Side-chain replacements in a minibinder against a Kocuria rhizophila HNH protein

The target is the HNH endonuclease signature motif containing protein from Kocuria rhizophila.

Target sequence: MLERYREENLSRLAQVTTPDPWAQFMDCWTVWRLNESGYAQITPAHALEKVYAHHMSYALFVGGYPQGRQIHHRCHTRNCVNPAHLEALTPKQHHARTRSKPTGKALPSFLNSDGCRMAAEFARTHGLPFSPTTIHRLELTAA

Starting binder sequence: NEELLEEFFREFDKAHRKYNDAKAKLMIRKQKGKDDEKTEKLRKEIEKLREEMQEIIKKYAKKLGMSEEEFKKKIQ

Backbone model:
């Protein structure tokens, strides 16, 4: 579905993603079309229903969406769609992870993926910040 | 100077998260077509937080002995 219309879905994601100069401190890619809980929503190409924008980003860049898992924002920014900031977790893992410090550093598995290369190209093309190997300023602010 | 950078990020992150939260609330209200006193209060809060973030940048650039432009490059 999302992969079938990949280029149109990437274009739709780019159209709603705003370069926020303040988000550069963690490289968050912010989307300001929100539900009541502050999560970003987007309508995929040829779809009738909105989906979470970070779910679409995950599917397009990371691939796969294991059943029984939730997509967690490692950056703790609900409207972020930077795939380097996304992680699929079981509900138990997600609950434990909400107590961890926010980070902009990607999982090693993502850093070594074609998805990371595609995300870097997407970011370059659309003027988005992308430094997924950086142990961010958030580790310095976690005291 | 790493201690000062840690202080900067701690202080800036607090203001930045308040800014993002207020902006999210404003955008949700605008999506509903609400342009009332609460909406205007959010706009004022956002502007105040923007100014606060700018002042935090200025404060720590001065403490670190560099221009604001140079400091912004360092923290990106």
């Amino acid at each position: 579905m999302l992969e079938r219309y990949r280029e149109e879905n990437l274009s739709r994601l780019a159209q709603v993603t705003t370069p926020d100069p303040w988000a550069q401190f963690m490289d968050c890619w912010t989307v300001w079309r929100l539900n009541e809980s502050g999560y970003a929503q987007i309508t995929p190409a040829h779809a009738l229903e909105k989906v979470y924008a970070h779910h679409m980003s995950y599917a397009l860049f990371v691939g796969g969406y294991p059943q029984g898992r939730q997509i967690h924002h490692r950056c703790h920014t609900r409207n972020c769609v930077n795939p380097a900031h996304l992680e699929a977790l079981t509900p138990k893992q997600h609950h434990a992870r909400t107590r961890s410090k926010p980070t902009g550093k990607a999982l090693p598995s993502f850093l070594n993926s074609d998805g990371c290369r595609m995300a870097a190209e997407f970011a370059r093309t659309h003027g988005l910040p992308f430094s997924p190997t950086t142990i961010h300023r958030l580790e310095l602010t976690a005291a | 100077n790493e201690e000062l950078l840690e202080e900067f990020f701690r202080e800036f992150d607090k203001a930045h998260r308040k800014y993002n939260d207020a902006k999210a609330k404003l955008m949700i209200r605008k999506q509903k077509g609400k342009d009332d006193e609460k909406t205007e209060k959010l706009r004022k809060e956002i502007e105040k937080l923007r100014e606060e973030m700018q002042e935090i940048i200025k404060k720590y650039a001065k403490k670190l002995g560099m221009s604001e432009e140079e400091f912004k490059k360092k923290i990106q």

Nothing here is measured; every structure and every effect on binding is a computed prediction.

1. The first mutant carries F9W, N20Q, A24S and I75V on the binder; predicted affinity increases relative to the starting design. W9 keeps the old contact with target F25 and also reaches R137. Q20 leaves target W32 to hydrogen-bond with D20 and lie against T77, while S24 stays marginal and V75 still meets target F25. The binder shifts, forming a salt bridge from its D13 to target R137 and bringing its F12 and H16 onto target M26. No replacement can be credited alone, and all four pass into the incumbent, the best design so far.

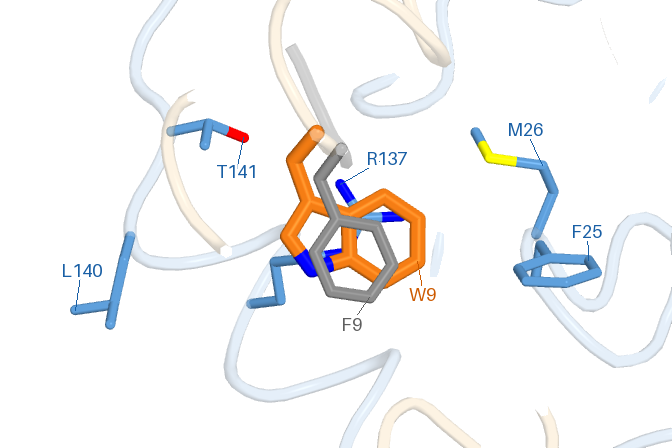
F9W is shown with the old side chain in gray, the new one in orange, and target residues including F25, M26 and R137 in blue. Throughout, dashed lines are the polar contacts of just the one model drawn; the discussion ignores those that don't recur across predictions.

2. Once K23F, Q54E and I57F are introduced, the predicted interaction weakens sharply. F23 still rests on target W32, but E54 only grazes target W22, and F57 keeps target F25 while losing W22. Poorer packing around that tryptophan may contribute. The incumbent stays.

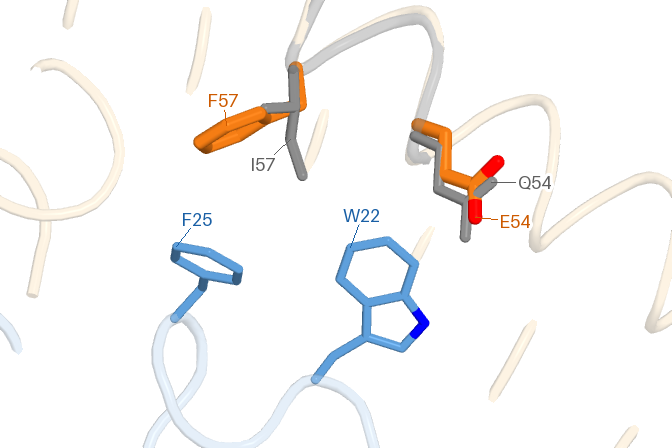
I57F and Q54E are shown with target W22 and F25.

3. The Y19G, M53F, Q54M mutant's predicted binding roughly parallels the incumbent's. Binder positions 12, 16, 19 and 54 give up most or all of their contact with target W22, but F53 retains it, and binder Q20 and K23 now reach it. The gains may offset the losses. These replacements are not kept.

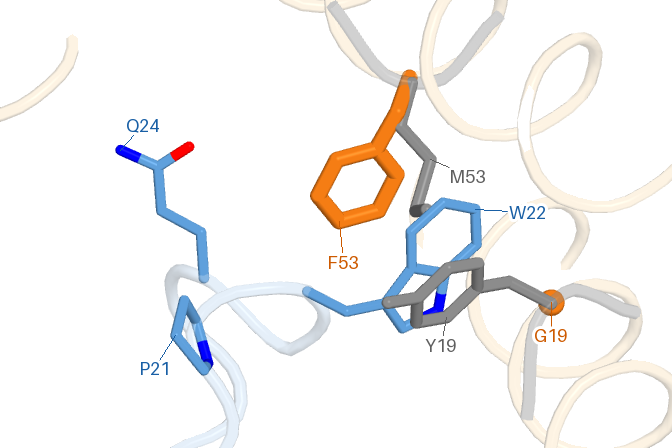
M53F and Y19G are shown with target P21, W22 and Q24.

4. With R17K, K23R, K32E and M53L on the binder, predicted affinity falls far below the incumbent's. R23 and L53 preserve the contacts with target W32 and W22, but K17 loses target H76, and E32 loses a faint contact with target E36, whose charge it now shares. Binder W9 and D13 also release target R137. Lost contacts and charge repulsion are both plausible causes.

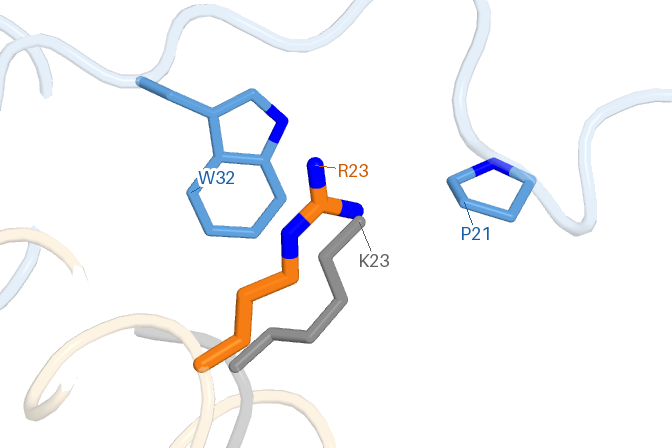
K23R is shown with target P21 and W32.

5. Once F8L, R17Y and Q31V are introduced, the modelled interaction weakens greatly. In the incumbent, F8 meets target F25, R17 meets target H76, and Q31 hydrogen-bonds to the backbone of target L34, which a valine side chain cannot do. The mutant cannot be placed reliably on the target, so its contacts offer no explanation.

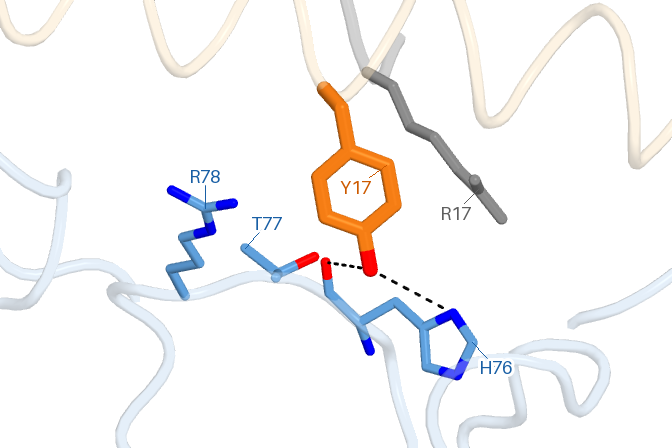
R17Y is shown with target H76, T77 and R78.

6. The Q54L mutant outperforms the incumbent in predicted binding. Both side chains lie against target W22, so the contacts alone do not explain the gain; leucine may simply fit the indole ring better in this setting. Q54L is carried forward.

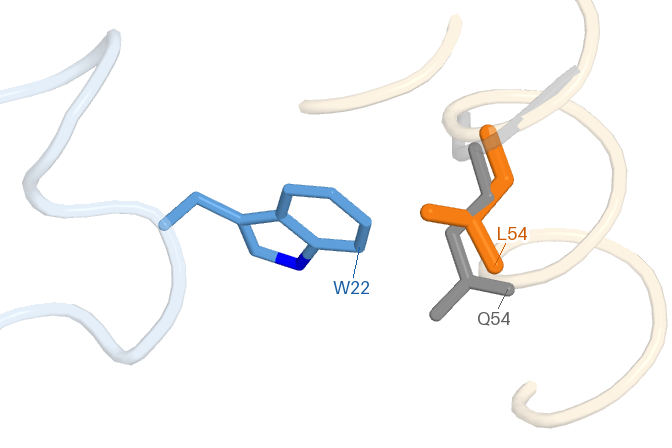
Q54L is shown with target W22.

7. With I57F alone on the binder, predicted affinity drops far below the new incumbent's. I57 touches target F25, whereas F57 finds no lasting partner. The binder moves, its W9 leaving target F25 and R137 for K101 and P102, and its F12 leaving target W22. The ring is probably a poor fit here, which may also account for mutant 2.

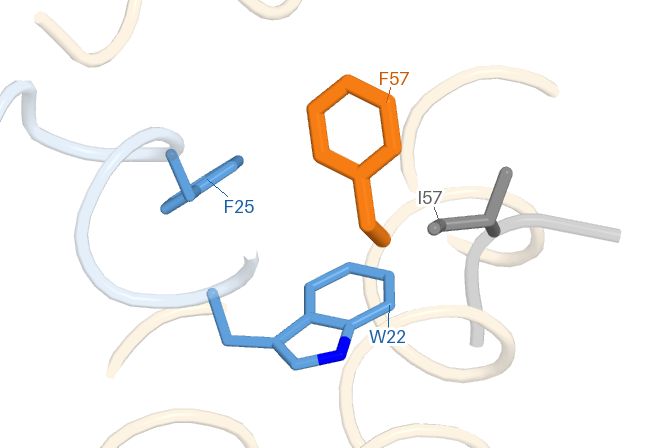
I57F is shown with target W22 and F25.

8. Once F8M, D13S and L54F are introduced, the computed interaction weakens markedly. M8 keeps target F25 and adds L138, but F54 only brushes target W22, and uncharged S13 cannot form the salt bridge to target R137. Binder W9 also leaves that arginine as the pose changes, so its release is a likely contributor.

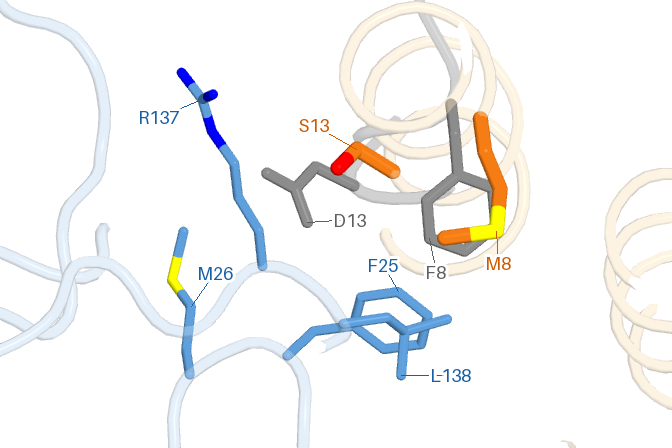
F8M and D13S are shown with target F25, M26, R137 and L138.

9. The W9G, K23F, I57E, V75I mutant badly underperforms the incumbent in predicted binding. F23 retains target W32, but G9 has no ring to lay against target F25 and R137. E57 loses target F25, and I75 scarcely reaches it. The binder shifts and its D13 salt bridge breaks, plausibly because so much nonpolar packing is gone.

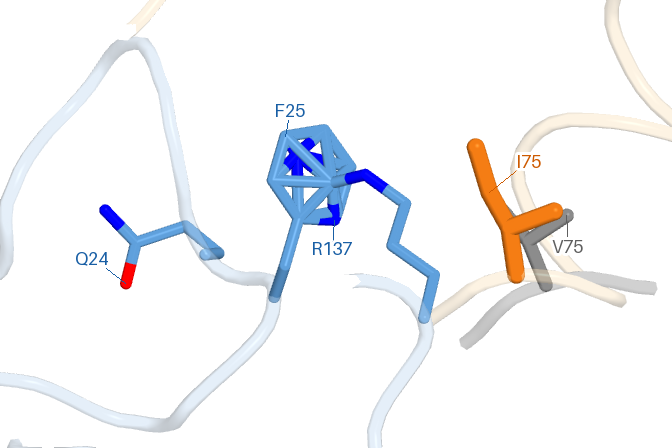
V75I is shown with target Q24, F25 and R137.

10. This mutant carries D13W, Y19L, I28W and Q76L; predicted affinity decreases steeply. W13 trades the salt bridge with target R137 for contact with K101 and P102, and L19 loses target W22. W28 moves from target L34 to N35 and E36, and L76 finds target H136. These new contacts apparently cannot compensate for a shift that takes binder F8 and W9 off target F25.

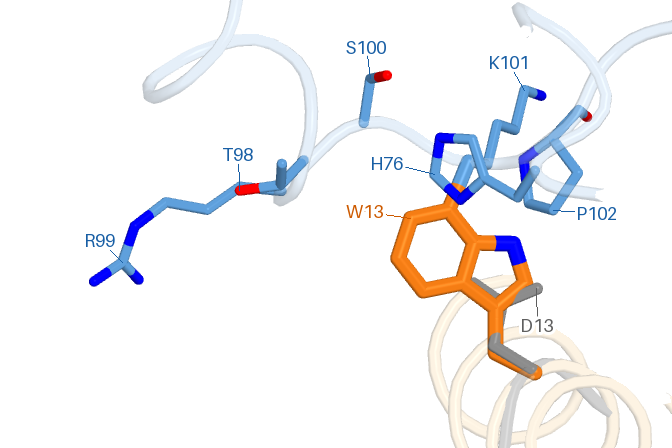
D13W is shown near target K101 and P102, with the old binder laid onto the new pose.

11. Once H16N, K32R, L54M and K72L are introduced, the predicted interaction becomes far weaker. Binder H16 both hydrogen-bonds to target D20 and lies against W22 and M26, whereas the smaller N16 merely grazes target T77. R32 loses the salt bridge to target E36 despite keeping its charge, M54 loses target W22, and L72 loses target Q24 and F25. The cost cannot be assigned to any one replacement.

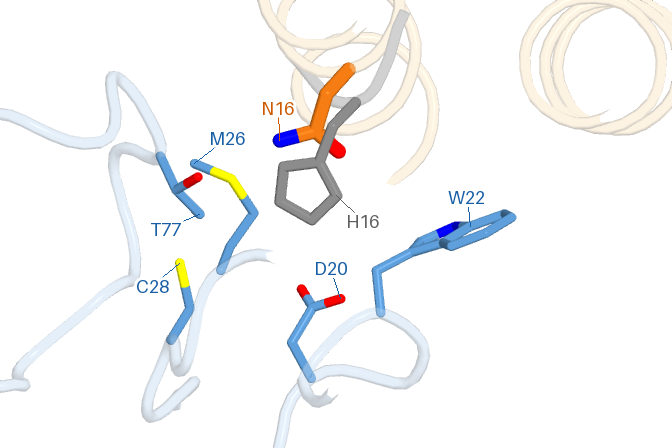
H16N is shown with target D20, W22, M26 and T77.

12. The W9F, R10E, Q20N, M27Q mutant underperforms the incumbent in modelled binding. F9 keeps target F25 but exchanges R137 for H136 and L138, the shorter N20 loses target T77, and E10 hardly reaches target K101. Q27 adds a hydrogen bond to the backbone of target W32, but the binder shifts and its D13 salt bridge breaks. The losses seem to outweigh the new bond.

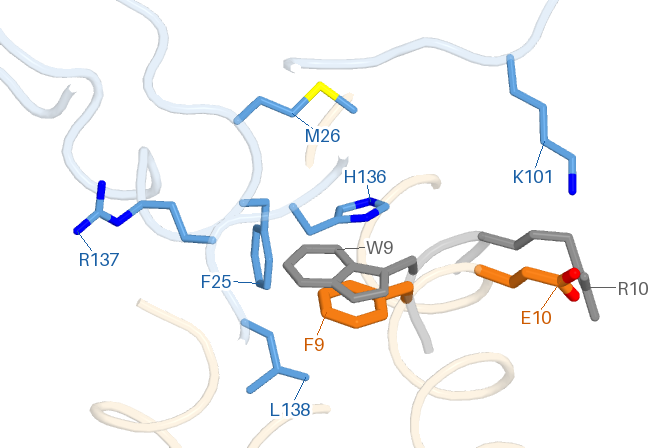
W9F and R10E are shown with target F25, K101, H136, R137 and L138.

13. With R17L, Q20S and M53V on the binder, predicted affinity is much lower than the incumbent's. L17 and S20 keep only a faint hold on target H76 and T77, and V53 moves from target W22 to F25. Binder W9 and F12 slide toward target P102, and the salt bridge to target R137 is lost. The shorter side chains may lack the reach to hold the pose.

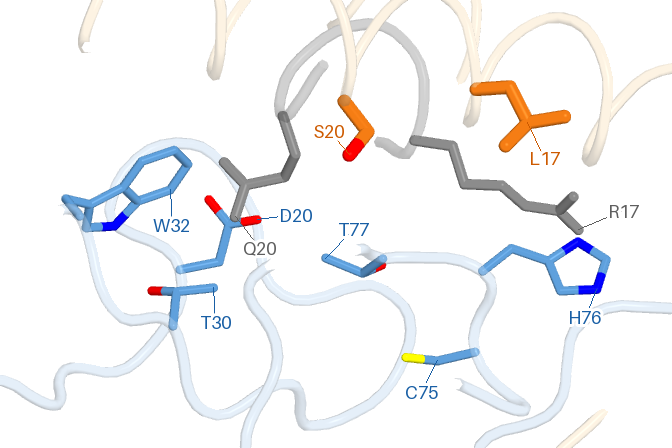
Q20S and R17L are shown with target D20, W32, H76 and T77.

14. Once F12Y, M27E, L54K and Q76L are introduced, the computed interaction weakens severely. Y12 loses target W22 and only skims F25, while binder H16, M53 and K54 all part from target W22. E27 retains target W32 and L34. L76 gains target F25 and M26, and its backbone hydrogen-bonds to target T103 and G104, but this terminal grip appears a poor substitute for enclosing the tryptophan.

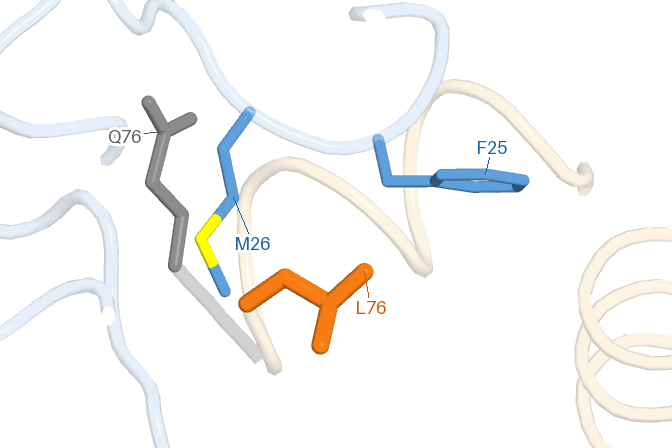
Q76L is shown near target F25 and M26, with the old binder laid onto the new pose.

15. The W9F, Q20H, T39S mutant's predicted binding falls short of the incumbent's. F9 keeps target F25 and R137, H20 keeps target T77 while adding W32 and a hydrogen bond to N79, and binder position 39 stays out of contact. The cost may lie elsewhere, since a shift separates binder H16, M27 and K72 from target M26, L34 and F25, respectively.

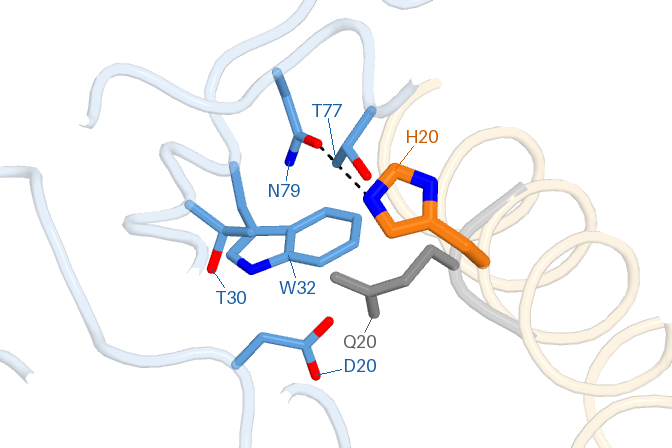
Q20H is shown with target W32, T77 and N79.

16. This mutant carries F12A, Y19R and K72E; predicted affinity decreases greatly. R19 still meets target W22, but A12 loses target W22 and F25, and E72 loses target Q24 and F25. The binder shifts, releasing target R137. Removing the ring that spans the target's aromatic pair is a likely cause, though it is not tested alone.

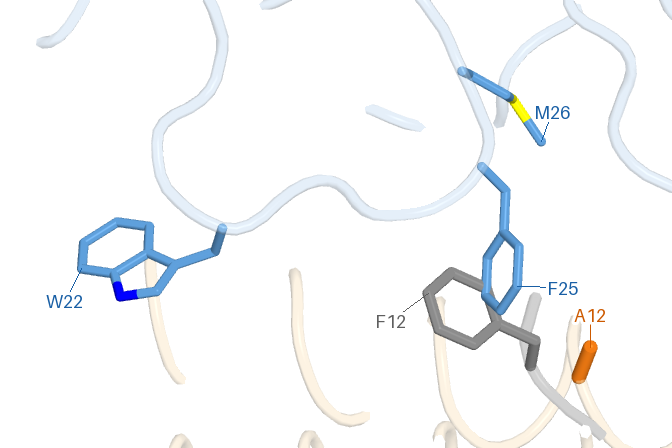
F12A is shown with target W22, F25 and M26.

17. Once M27Q, R50Q and L54E are introduced, the predicted interaction strengthens. Q27 preserves methionine's packing against target W32 and L34, and its amide adds a hydrogen bond to that tryptophan's backbone. Q50 largely withdraws from target W22, while E54 stays against it. Binder H16 switches its hydrogen bond from target D20 to the W22 backbone, and binder R17 gains one to target H76, although binder F8 and W9 leave target F25. The new bonds may explain the gain, but M27Q and E54 also occur in losing mutants, so neither earns sole credit. All three replacements are kept.

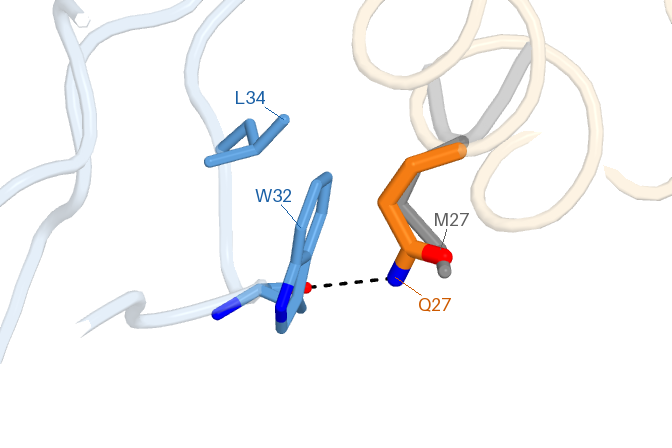
M27Q is shown with target W32 and L34.

18. The W9E, F12I, K23V, K72I mutant underperforms this incumbent by a wide margin in predicted binding. E9 exchanges target M26 and R137 for L138, I12 loses target W22, F25 and M26, and I72 loses target F25. V23 keeps target W32 but cannot form lysine's salt bridge with target D20. Losing both aromatic packing and a charge pair probably explains the decline, and the incumbent stays.

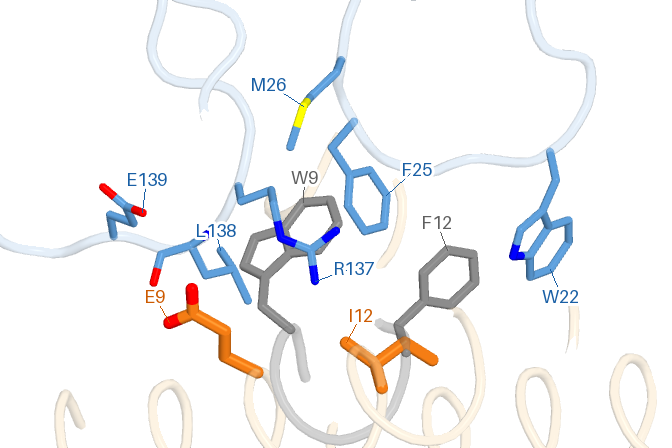
W9E and F12I are shown with target W22, F25, M26, R137 and L138.

The best design overall is mutant 17, which is predicted to bind far better than the start. It carries F9W, N20Q, A24S, M27Q, R50Q, Q54E and I75V.

Final binder sequence: NEELLEEFWREFDKAHRKYQDAKSKLQIRKQKGKDDEKTEKLRKEIEKLQEEMEEIIKKYAKKLGMSEEEFKKKVQ

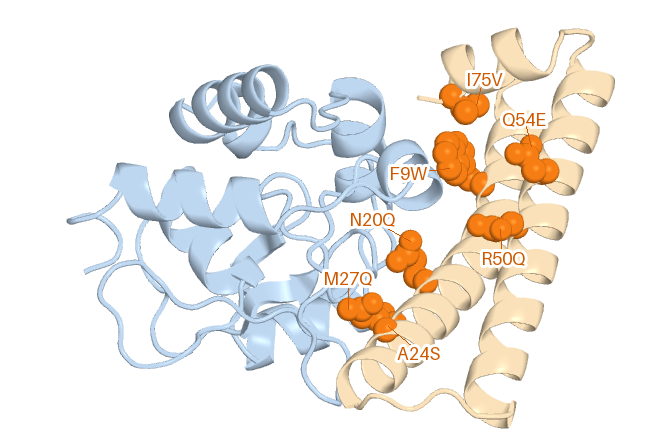
The final complex is shown with the target in pale blue, the binder in pale orange, and side chains that differ from the start as orange spheres.

The predictions favor a binder that encloses the target's nonpolar patch of W22, F25 and M26. Rings at binder F12, H16 and Y19 do this, supported by M53, I57, K72 and V75. Binder position 54 can meet target W22 with either leucine or glutamate, depending on its neighbors. Beside the patch, a tryptophan at binder position 9 and an aspartate at 13 hold target R137.

Along the target's loops, the predictions favor long polar side chains on the binder: R17 for target H76, Q20 for target T77, and Q27 and Q31 for the backbone of target W32 and L34. Lysines at binder positions 23 and 32 pair with target D20 and E36.

The clearest thing to avoid is phenylalanine at binder position 57, the only unfavorable replacement tested alone. Grouped replacements also argue, less directly, against removing the rings at binder positions 9, 12 and 16, neutralizing 13, or shortening 17 and 20. New contacts seldom help in these predictions when they come with a shift away from target W22 or R137.